# Fitting a nanobody to an aromatic face of oocyte-secreted protein 1

The site considered here, on the putative oocyte-secreted protein 1 homolog, poses a problem of mixed chemistry. Its β-strands display phenylalanine, tryptophan and tyrosine rings alongside histidines and charged residues. A binder has to cover the rings without stripping water from polar groups that it cannot offer a new partner.

Target sequence: MKTILGFKGLFYLHSLIWTCAGDWSAIQVHCTQFWFFARIKPTIFYNLYVNPDEVFLGDGCHVTHVLPNVYYEFFYHPHDCGIVTQPLQEVLLLKTKIRYISRDSTVRSEMPLSCVVHKQKCQ

Starting nanobody (VHH) sequence: EVQLVESGGGLVQPGRSLTLSCAASGSTISNVVMGWYRQAPGKQRELVAAIFKTFTLYADSVKGRFTISRDNAKNSIYLQMNSLRPEDTALYYCARDPVRPFEEVYWGQGTQVTVSS

Predicted structure:
């Protein structure tokens, strides 16, 4: 079974740009150096309606909160779920993916995610 | 304006317990990330515990000893700290993160916890 391609480059770029996520995005991502948050619509993958037990963050982290028929949320430490941390000059880049694994078929899909942690001033 | 006021800190002996409170005003806390953070002298601020809706996160160093809770009616969060150790000595802060792009994270002024014989 070939992997069903999710949205490519443009959505990935929009995810990075849309940290202020508008109504156009099926995904909202926020993070700090202390936690990672993502919220997805069940329709995030083209022509699929995913159930919460079929979608995972990174290595296999389950949905942490379900609002039925509206969205699913993930709330984890930045070091969990196989999230990759890449230090850049003035920011910290967190890289991961949303994975769809069908329970009833061999259909699988992935969508890469990135989140930029801006270095915050110490209080 | 959002304000966060911590209370409940103090000097305690190792092995004892404390409960910290954080009362929020100026905004509700039911749909935001609320958290307890701590900073010891000469160290960076670190997460102790966070709560978002019903899901909680804890630092490894406090798992099994500390419990975060939230009371939406009192617009407050709490940190129950059991089996306190000298390394838990720090200034403890409450923070409110709306998890929205144009809304600010607010911090309290902190409450000191000192664990010493």
């Amino acid at each position: 079974m070939k992997t069903i391609l999710g949205f490519k480059g443009l959505f990935y770029l929009h995810s990075l740009i849309w940290t202020c996520a508008g109504d156009w995005s099926a995904i909202q991502v926020h993070c700090t150096q202390f936690w990672f948050f993502a919220r997805i619509k069940p329709t995030i993958f083209y022509n699929l309606y995913v159930n919460p037990d079929e979608v995972f963050l990174g290595d296999g982290c389950h949905v942490t909160h379900v609002l039925p028929n509206v969205y699913y949320e993930f709330f984890y430490h930045p070091h969990d779920c196989g999230i990759v941390t890449q230090p850049l000059q003035e920011v910290l880049l967190l890289k991961t993916k949303i994975r769809y694994i069908s329970r009833d078929s061999t259909v699988r899909s992935e969508m890469p995610l990135s989140c930029v942690v801006h270095k915050q001033k110490c209080q | 304006e959002v304000q966060l006021v911590e209370s409940g800190g103090g000097l305690v002996q190792p092995g004892r317990s404390l409960t910290l409170s954080c009362a929020a005003s100026g905004s509700t806390i039911s749909n935001v990330v609320m958290g307890w953070y701590r900073q010891a002298p000469g160290k960076q601020r670190e997460l102790v515990a966070a709560i978002f809706k019903t899901f909680t996160l804890y630092a490894d160093s406090v798992k099994g000893r500390f419990t975060i809770s939230r009371d939406n009616a009192k617009n407050s969060i709490y940190l129950q700290m059991n089996s306190l150790r000298p390394e838990d000595t720090a200034l403890y802060y409450c923070a409110r993160d709306p998890v929205r792009p144009f809304e600010e994270v607010y911090w309290g002024q902190g409450t000191q916890v000192t664990v010493s014989s």

Residues are numbered sequentially along each chain, not by an antibody scheme. All structures and effects on binding are computational predictions, not measurements.

In the starting model, the nanobody's V33 in CDR1 and F52, F55 and L57 in CDR2 gathered around target F75, while its K53 formed a salt bridge with target E73. Nanobody V33 also met target W35, as did D97 and V99 of CDR3, and framework residues Y37 and L47 rested against target F34. Each trial was compared with the template, meaning the best design up to that point.

## Trial 1: L57Y

Due to L57Y, the predicted interaction was severely undermined. In the template, this CDR2 leucine lay against target F75, Y76 and H77. The tyrosine variant could not be placed reliably on the target, so its contacts are unknown. A long, rigid ring may not fit where the branched leucine did.

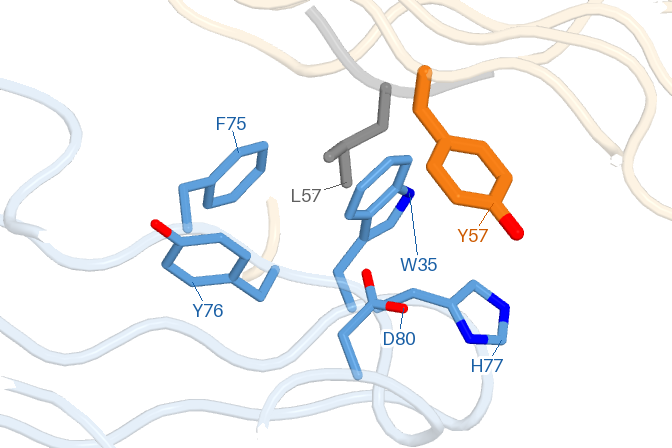
L57Y beside target W35, F75, Y76 and H77, with the old side chain in gray, the new one in orange and target residues in blue. In every panel, a dashed line is a polar contact in that particular model; the text follows the consensus of the predictions, so the two can differ.

## Trial 2: D97R

In the D97R variant, predicted recognition of the target was far poorer. The CDR3 aspartate had rested against target W35, and with arginine no dependable binding mode emerged. The substitution both reversed the charge and lengthened the side chain, and either could have been responsible.

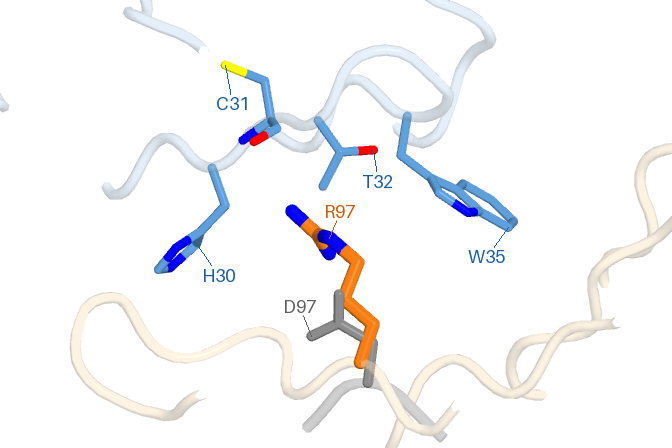
D97R with target H30, C31, T32 and W35.

## Trial 3: V99F+P101D

Against the target, the V99F+P101D form was predicted to perform far worse than the template. In CDR3, V99 had touched target H30, W35 and F37, and P101 had touched target C20. The variant's position was uncertain. Crowding by the new ring and loss of proline's restraint on the loop are both plausible causes, which this pair cannot separate.

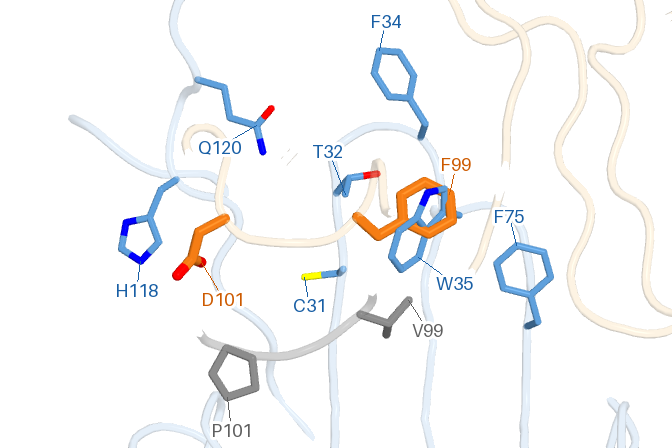
V99F+P101D laid onto the template's pose, with target residues including T32, F34, W35 and F75.

## Trial 4: L57Y+Y58F

Due to L57Y+Y58F, the modelled interaction was greatly weakened. The template's L57 had contacted target F75, Y76 and H77, and its Y58 had made a backbone hydrogen bond to that histidine. The variant yielded no trustworthy complex. Because L57Y alone had fared similarly, the result says little about Y58F.

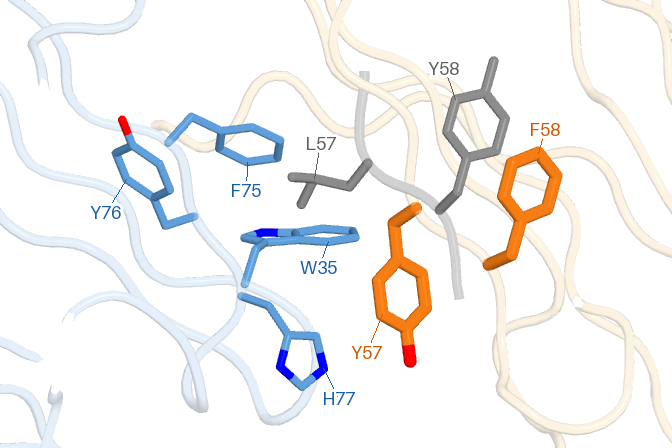
L57Y+Y58F near target W35, F75, Y76 and H77.

## Trial 5: F55R

In the F55R variant, predicted recognition of the target was far better. The CDR2 phenylalanine had lain against target T64 and F75. Arginine kept those contacts, reached target Y76 and hydrogen-bonded to the backbone of F75. Elsewhere, nanobody V99 gained a backbone hydrogen bond to target Q28.

Arginine can lay its long side chain along a ring while its tip donates hydrogen bonds. That probably suited a spot where aromatic surface adjoins accessible backbone. F55R was carried forward into the template.

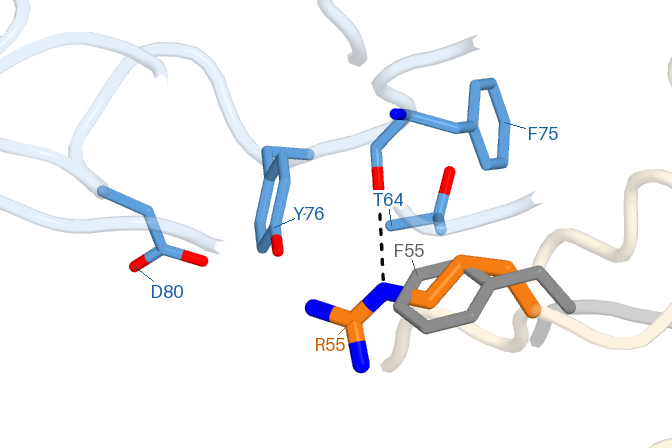
F55R with target T64, F75, Y76 and D80.

## Trial 6: Y58Q

Against the target, the Y58Q form was computed to perform on a par with the template. Glutamine preserved the backbone hydrogen bond from this CDR2 position to target H77. A bond made through the main chain need not depend on the side chain, which may explain the tolerance. The template kept Y58.

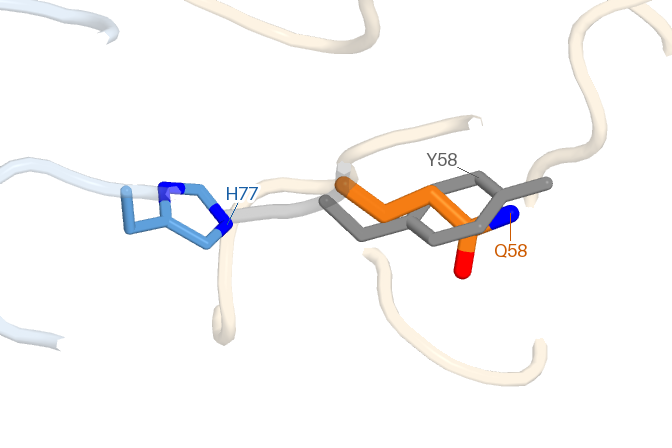
Y58Q next to target H77.

## Trial 7: V99E

Due to V99E, the predicted interaction was badly undermined. Valine had nestled against target H30, W35 and F37, with backbone hydrogen bonds to Q28 and H30. Glutamate found no lasting partner, the nanobody shifted, and its K53 lost the salt bridge to target E73. Burying a carboxylate among rings is costly, which may be why a change in CDR3 disturbed contacts as far away as CDR2.

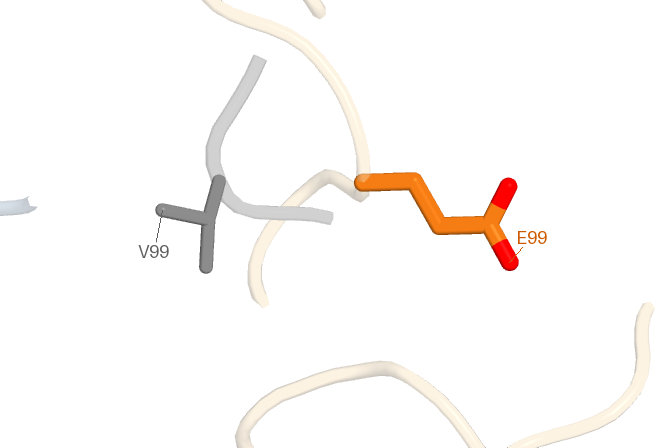
V99E with the template laid onto the new pose, where no target residue is near enough to be drawn.

## Trial 8: L57H

In the L57H variant, modelled recognition of the target was much poorer. Leucine's fit against target F75, Y76 and H77 gave way to a complex with no well-defined arrangement. Histidine is smaller than tyrosine but likewise flat and partly polar, suggesting that shape or polarity mattered here beyond bulk alone.

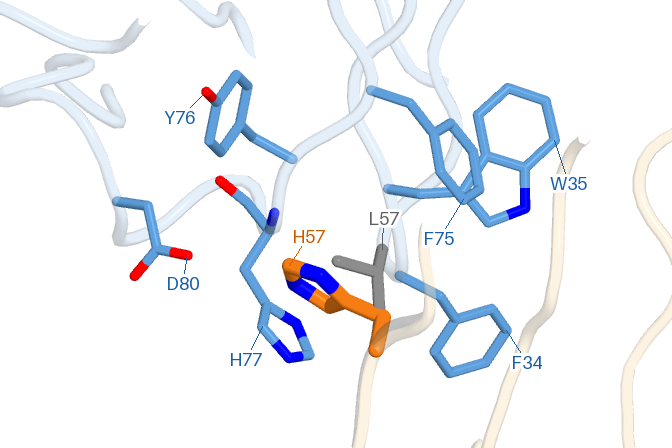
L57H laid onto the template's pose, with target residues including F75, Y76 and H77.

## Trial 9: F52Y

Against the target, the F52Y form was predicted to perform better than the template. Tyrosine retained the CDR2 phenylalanine's contacts with target F37, E73 and F75 and added a hydrogen bond to E73. The gain probably came from giving that carboxylate a hydroxyl partner at no cost to ring packing. F52Y joined F55R in the template.

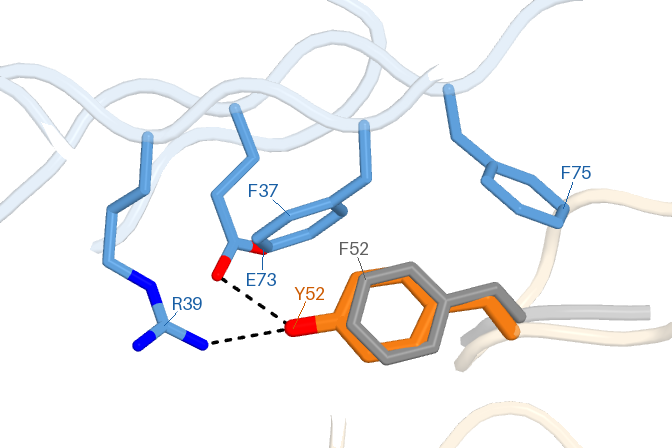
F52Y among target F37, R39, E73 and F75.

## Trial 10: D97E+R100T

Due to D97E+R100T, the predicted interaction was reinforced. In the template, D97 touched target W35 and hydrogen-bonded to target H30. Glutamate, longer by a methylene, stayed against W35 and hydrogen-bonded to it instead. Nanobody position 100 only grazed target H30 as either arginine or threonine, while nanobody V99 lost its packing against target H30 and W35.

The extra reach of glutamate is a plausible explanation, but threonine could also have altered the loop, and neither substitution was tested alone. Both were carried forward with F52Y and F55R.

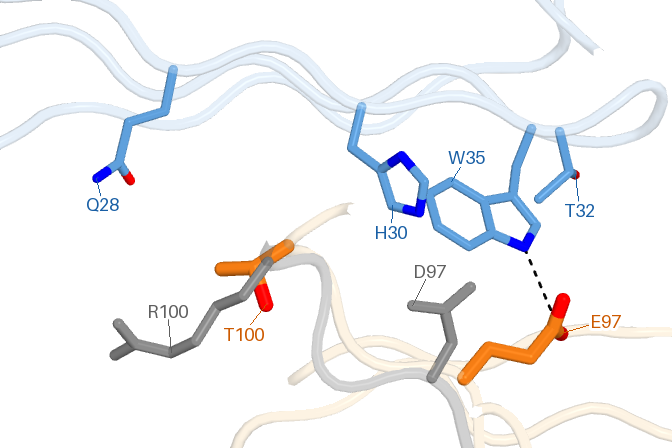
D97E+R100T with target Q28, H30, T32 and W35.

## Trial 11: L57S+V99L

In the L57S+V99L variant, computed recognition of the target was far poorer. Serine gave up leucine's contacts with target F75, Y76 and H77 and hydrogen-bonded to the backbone of target F34. Where V99 had touched only target F37, L99 also reached W35 and made backbone hydrogen bonds to Q28 and H30.

The nanobody shifted, bringing its Y52 and T54 to target H65 and relieving the closeness of its K53 to the like-charged target R39. However, its Y37 left target F34 and its Y58 lost the bond to target H77. New contacts evidently need not make up for those they displace.

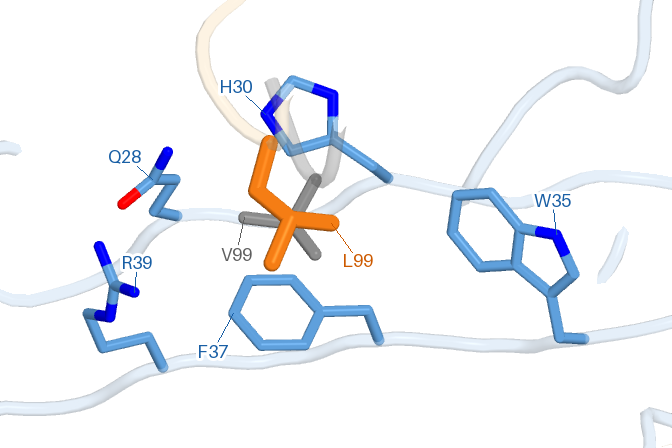
The V99L substitution with target Q28, H30, W35, F37 and R39.

## Trial 12: L57A

Against the target, the L57A form was predicted to perform far worse than the template. Alanine held no stable contact in place of leucine's with target F75, Y76 and H77. The nanobody moved, its P98 and V99 gaining backbone hydrogen bonds to target H30 while its Y58 lost the bond to target H77. Since alanine is also nonpolar, leucine's size seems necessary to seat this stretch of CDR2.

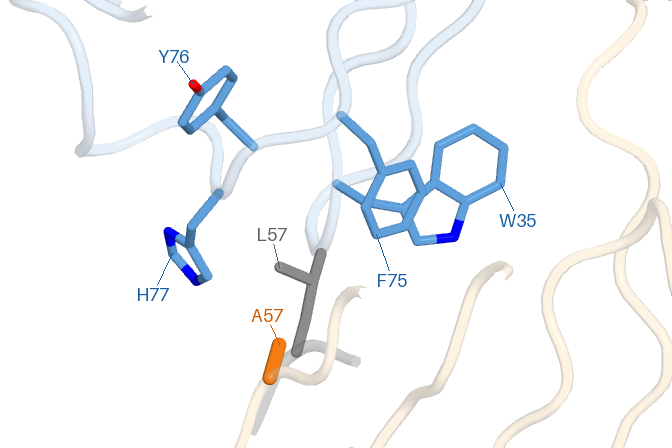
L57A beside target W35, F75, Y76 and H77.

## Trial 13: R55L+V99D

Due to R55L+V99D, the modelled interaction was sharply weakened. R55 had contacted target T64, F75 and Y76, and V99 had contacted target F37, but the variant had no reliable placement. Leucine cannot reproduce arginine's side-chain hydrogen bond to the target backbone, and aspartate brings the same charge as V99E did. Either or both could account for the loss.

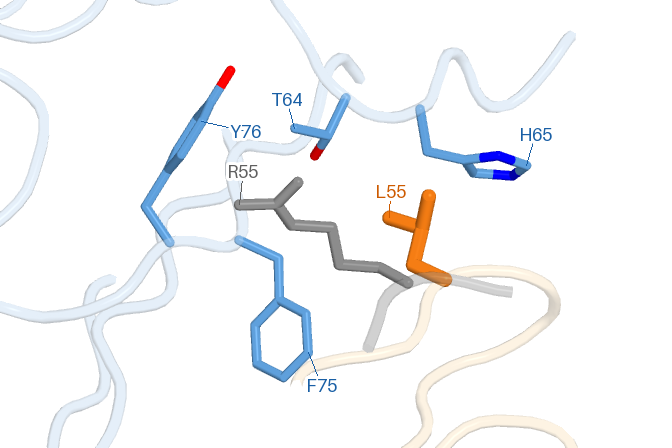
The R55L substitution with target T64, H65, F75 and Y76.

## Trial 14: Y52V

In the Y52V variant, predicted recognition of the target was poorer. Valine still touched target F75 but no longer reached F37 or E73, and the hydrogen bond disappeared. Nanobody A50 gained a contact with target F75. A small hydrophobic residue apparently did only part of the ring's job.

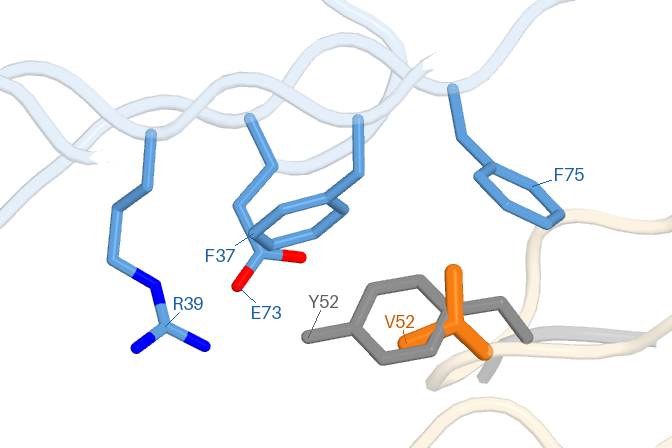
Y52V with target F37, R39, E73 and F75.

## Trial 15: V33A

Against the target, the V33A form was computed to perform worse than the template. At this CDR1 position, valine and alanine both touched target W35 and F75, so the contacts do not explain the result. Alanine may simply have filled the space less snugly.

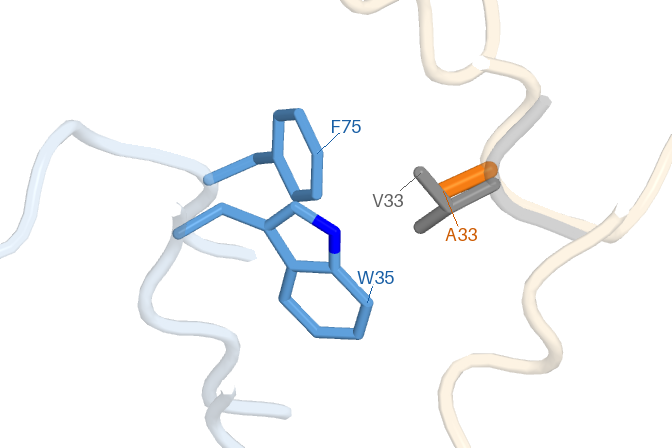
V33A next to target W35 and F75.

## Trial 16: K53R+L57S

Due to K53R+L57S, the predicted interaction was strongly undermined. Like lysine, arginine lay against target H65, formed a salt bridge with E73 and sat near the positive R39, but it lacked the hydrogen bond to target Y71. Serine merely brushed target F34 and H77, leaving F75 and Y76. Hydrogen bonds from nanobody Y58 to target H77 and from nanobody E97 to target W35 were also lost. The resemblance to L57A makes serine the likelier cause, although K53R was not tested alone.

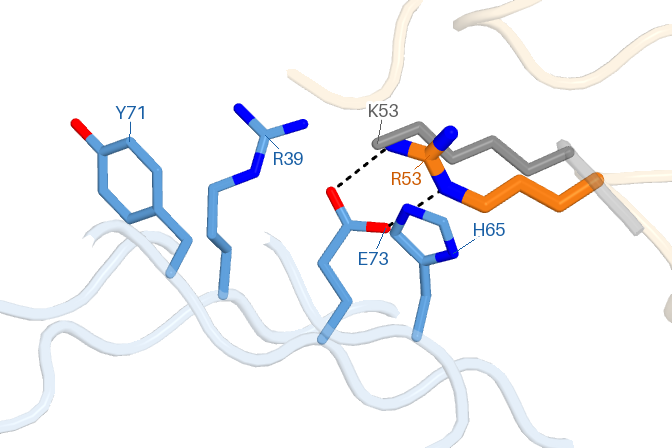
The K53R substitution with target R39, H65, Y71 and E73.

## Trial 17: Y52N

In the Y52N variant, modelled recognition of the target was far poorer. Tyrosine had spanned target F37, E73 and F75, whereas asparagine gave no convincing complex. Asparagine can donate hydrogen bonds but lacks both tyrosine's reach and valine's nonpolar surface, suggesting that packing is the first requirement here.

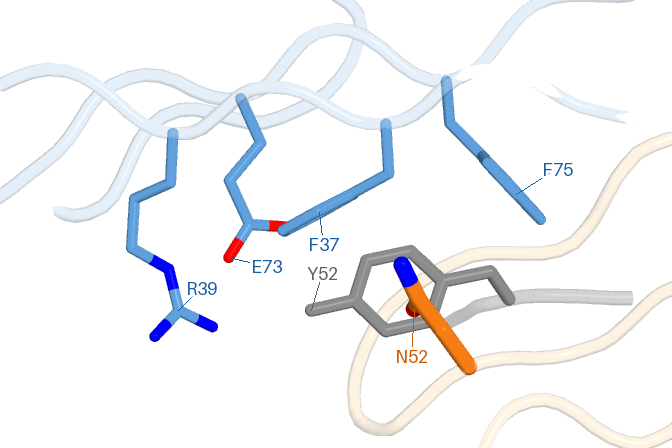
Y52N among target F37, R39, E73 and F75.

## The resulting design: F52Y+F55R+D97E+R100T

The best design overall was the template established in trial 10. Its predicted binding was far better than that of the starting nanobody, and its interface was modelled with confidence.

Final sequence: EVQLVESGGGLVQPGRSLTLSCAASGSTISNVVMGWYRQAPGKQRELVAAIYKTRTLYADSVKGRFTISRDNAKNSIYLQMNSLRPEDTALYYCAREPVTPFEEVYWGQGTQVTVSS

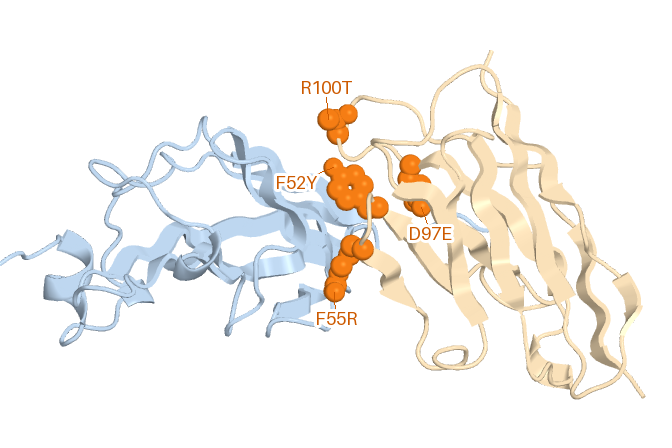
The whole complex, with the target in pale blue, the nanobody in pale orange and the side chains of F52Y, F55R, D97E and R100T as orange spheres.

## What this target wants from a binder

The predictions favor a CDR2 that surrounds target F75 and bonds to the polar groups nearby. At nanobody position 52 they favor tyrosine, whose ring packs while its hydroxyl meets target E73. At 55 they favor arginine, which combines packing with a bond to the target backbone. At 57 they favor leucine, since every variant with a ring or a smaller residue there fared far worse.

Around target W35 and F37, the models favor valine at nanobody positions 33 and 99 and an acidic residue at 97, with glutamate preferred when paired with T100. Nanobody K53 pairs with target E73, and framework Y37 and L47 cover target F34, although none was varied alone. Nanobody position 58 bonds through its backbone and tolerated glutamine.

The predictions argue against shrinking nanobody residues 33, 52 or 57, and against arginine at 97 or negative charge at 99. On this surface they favor adding hydrogen bonds while keeping the target's rings covered.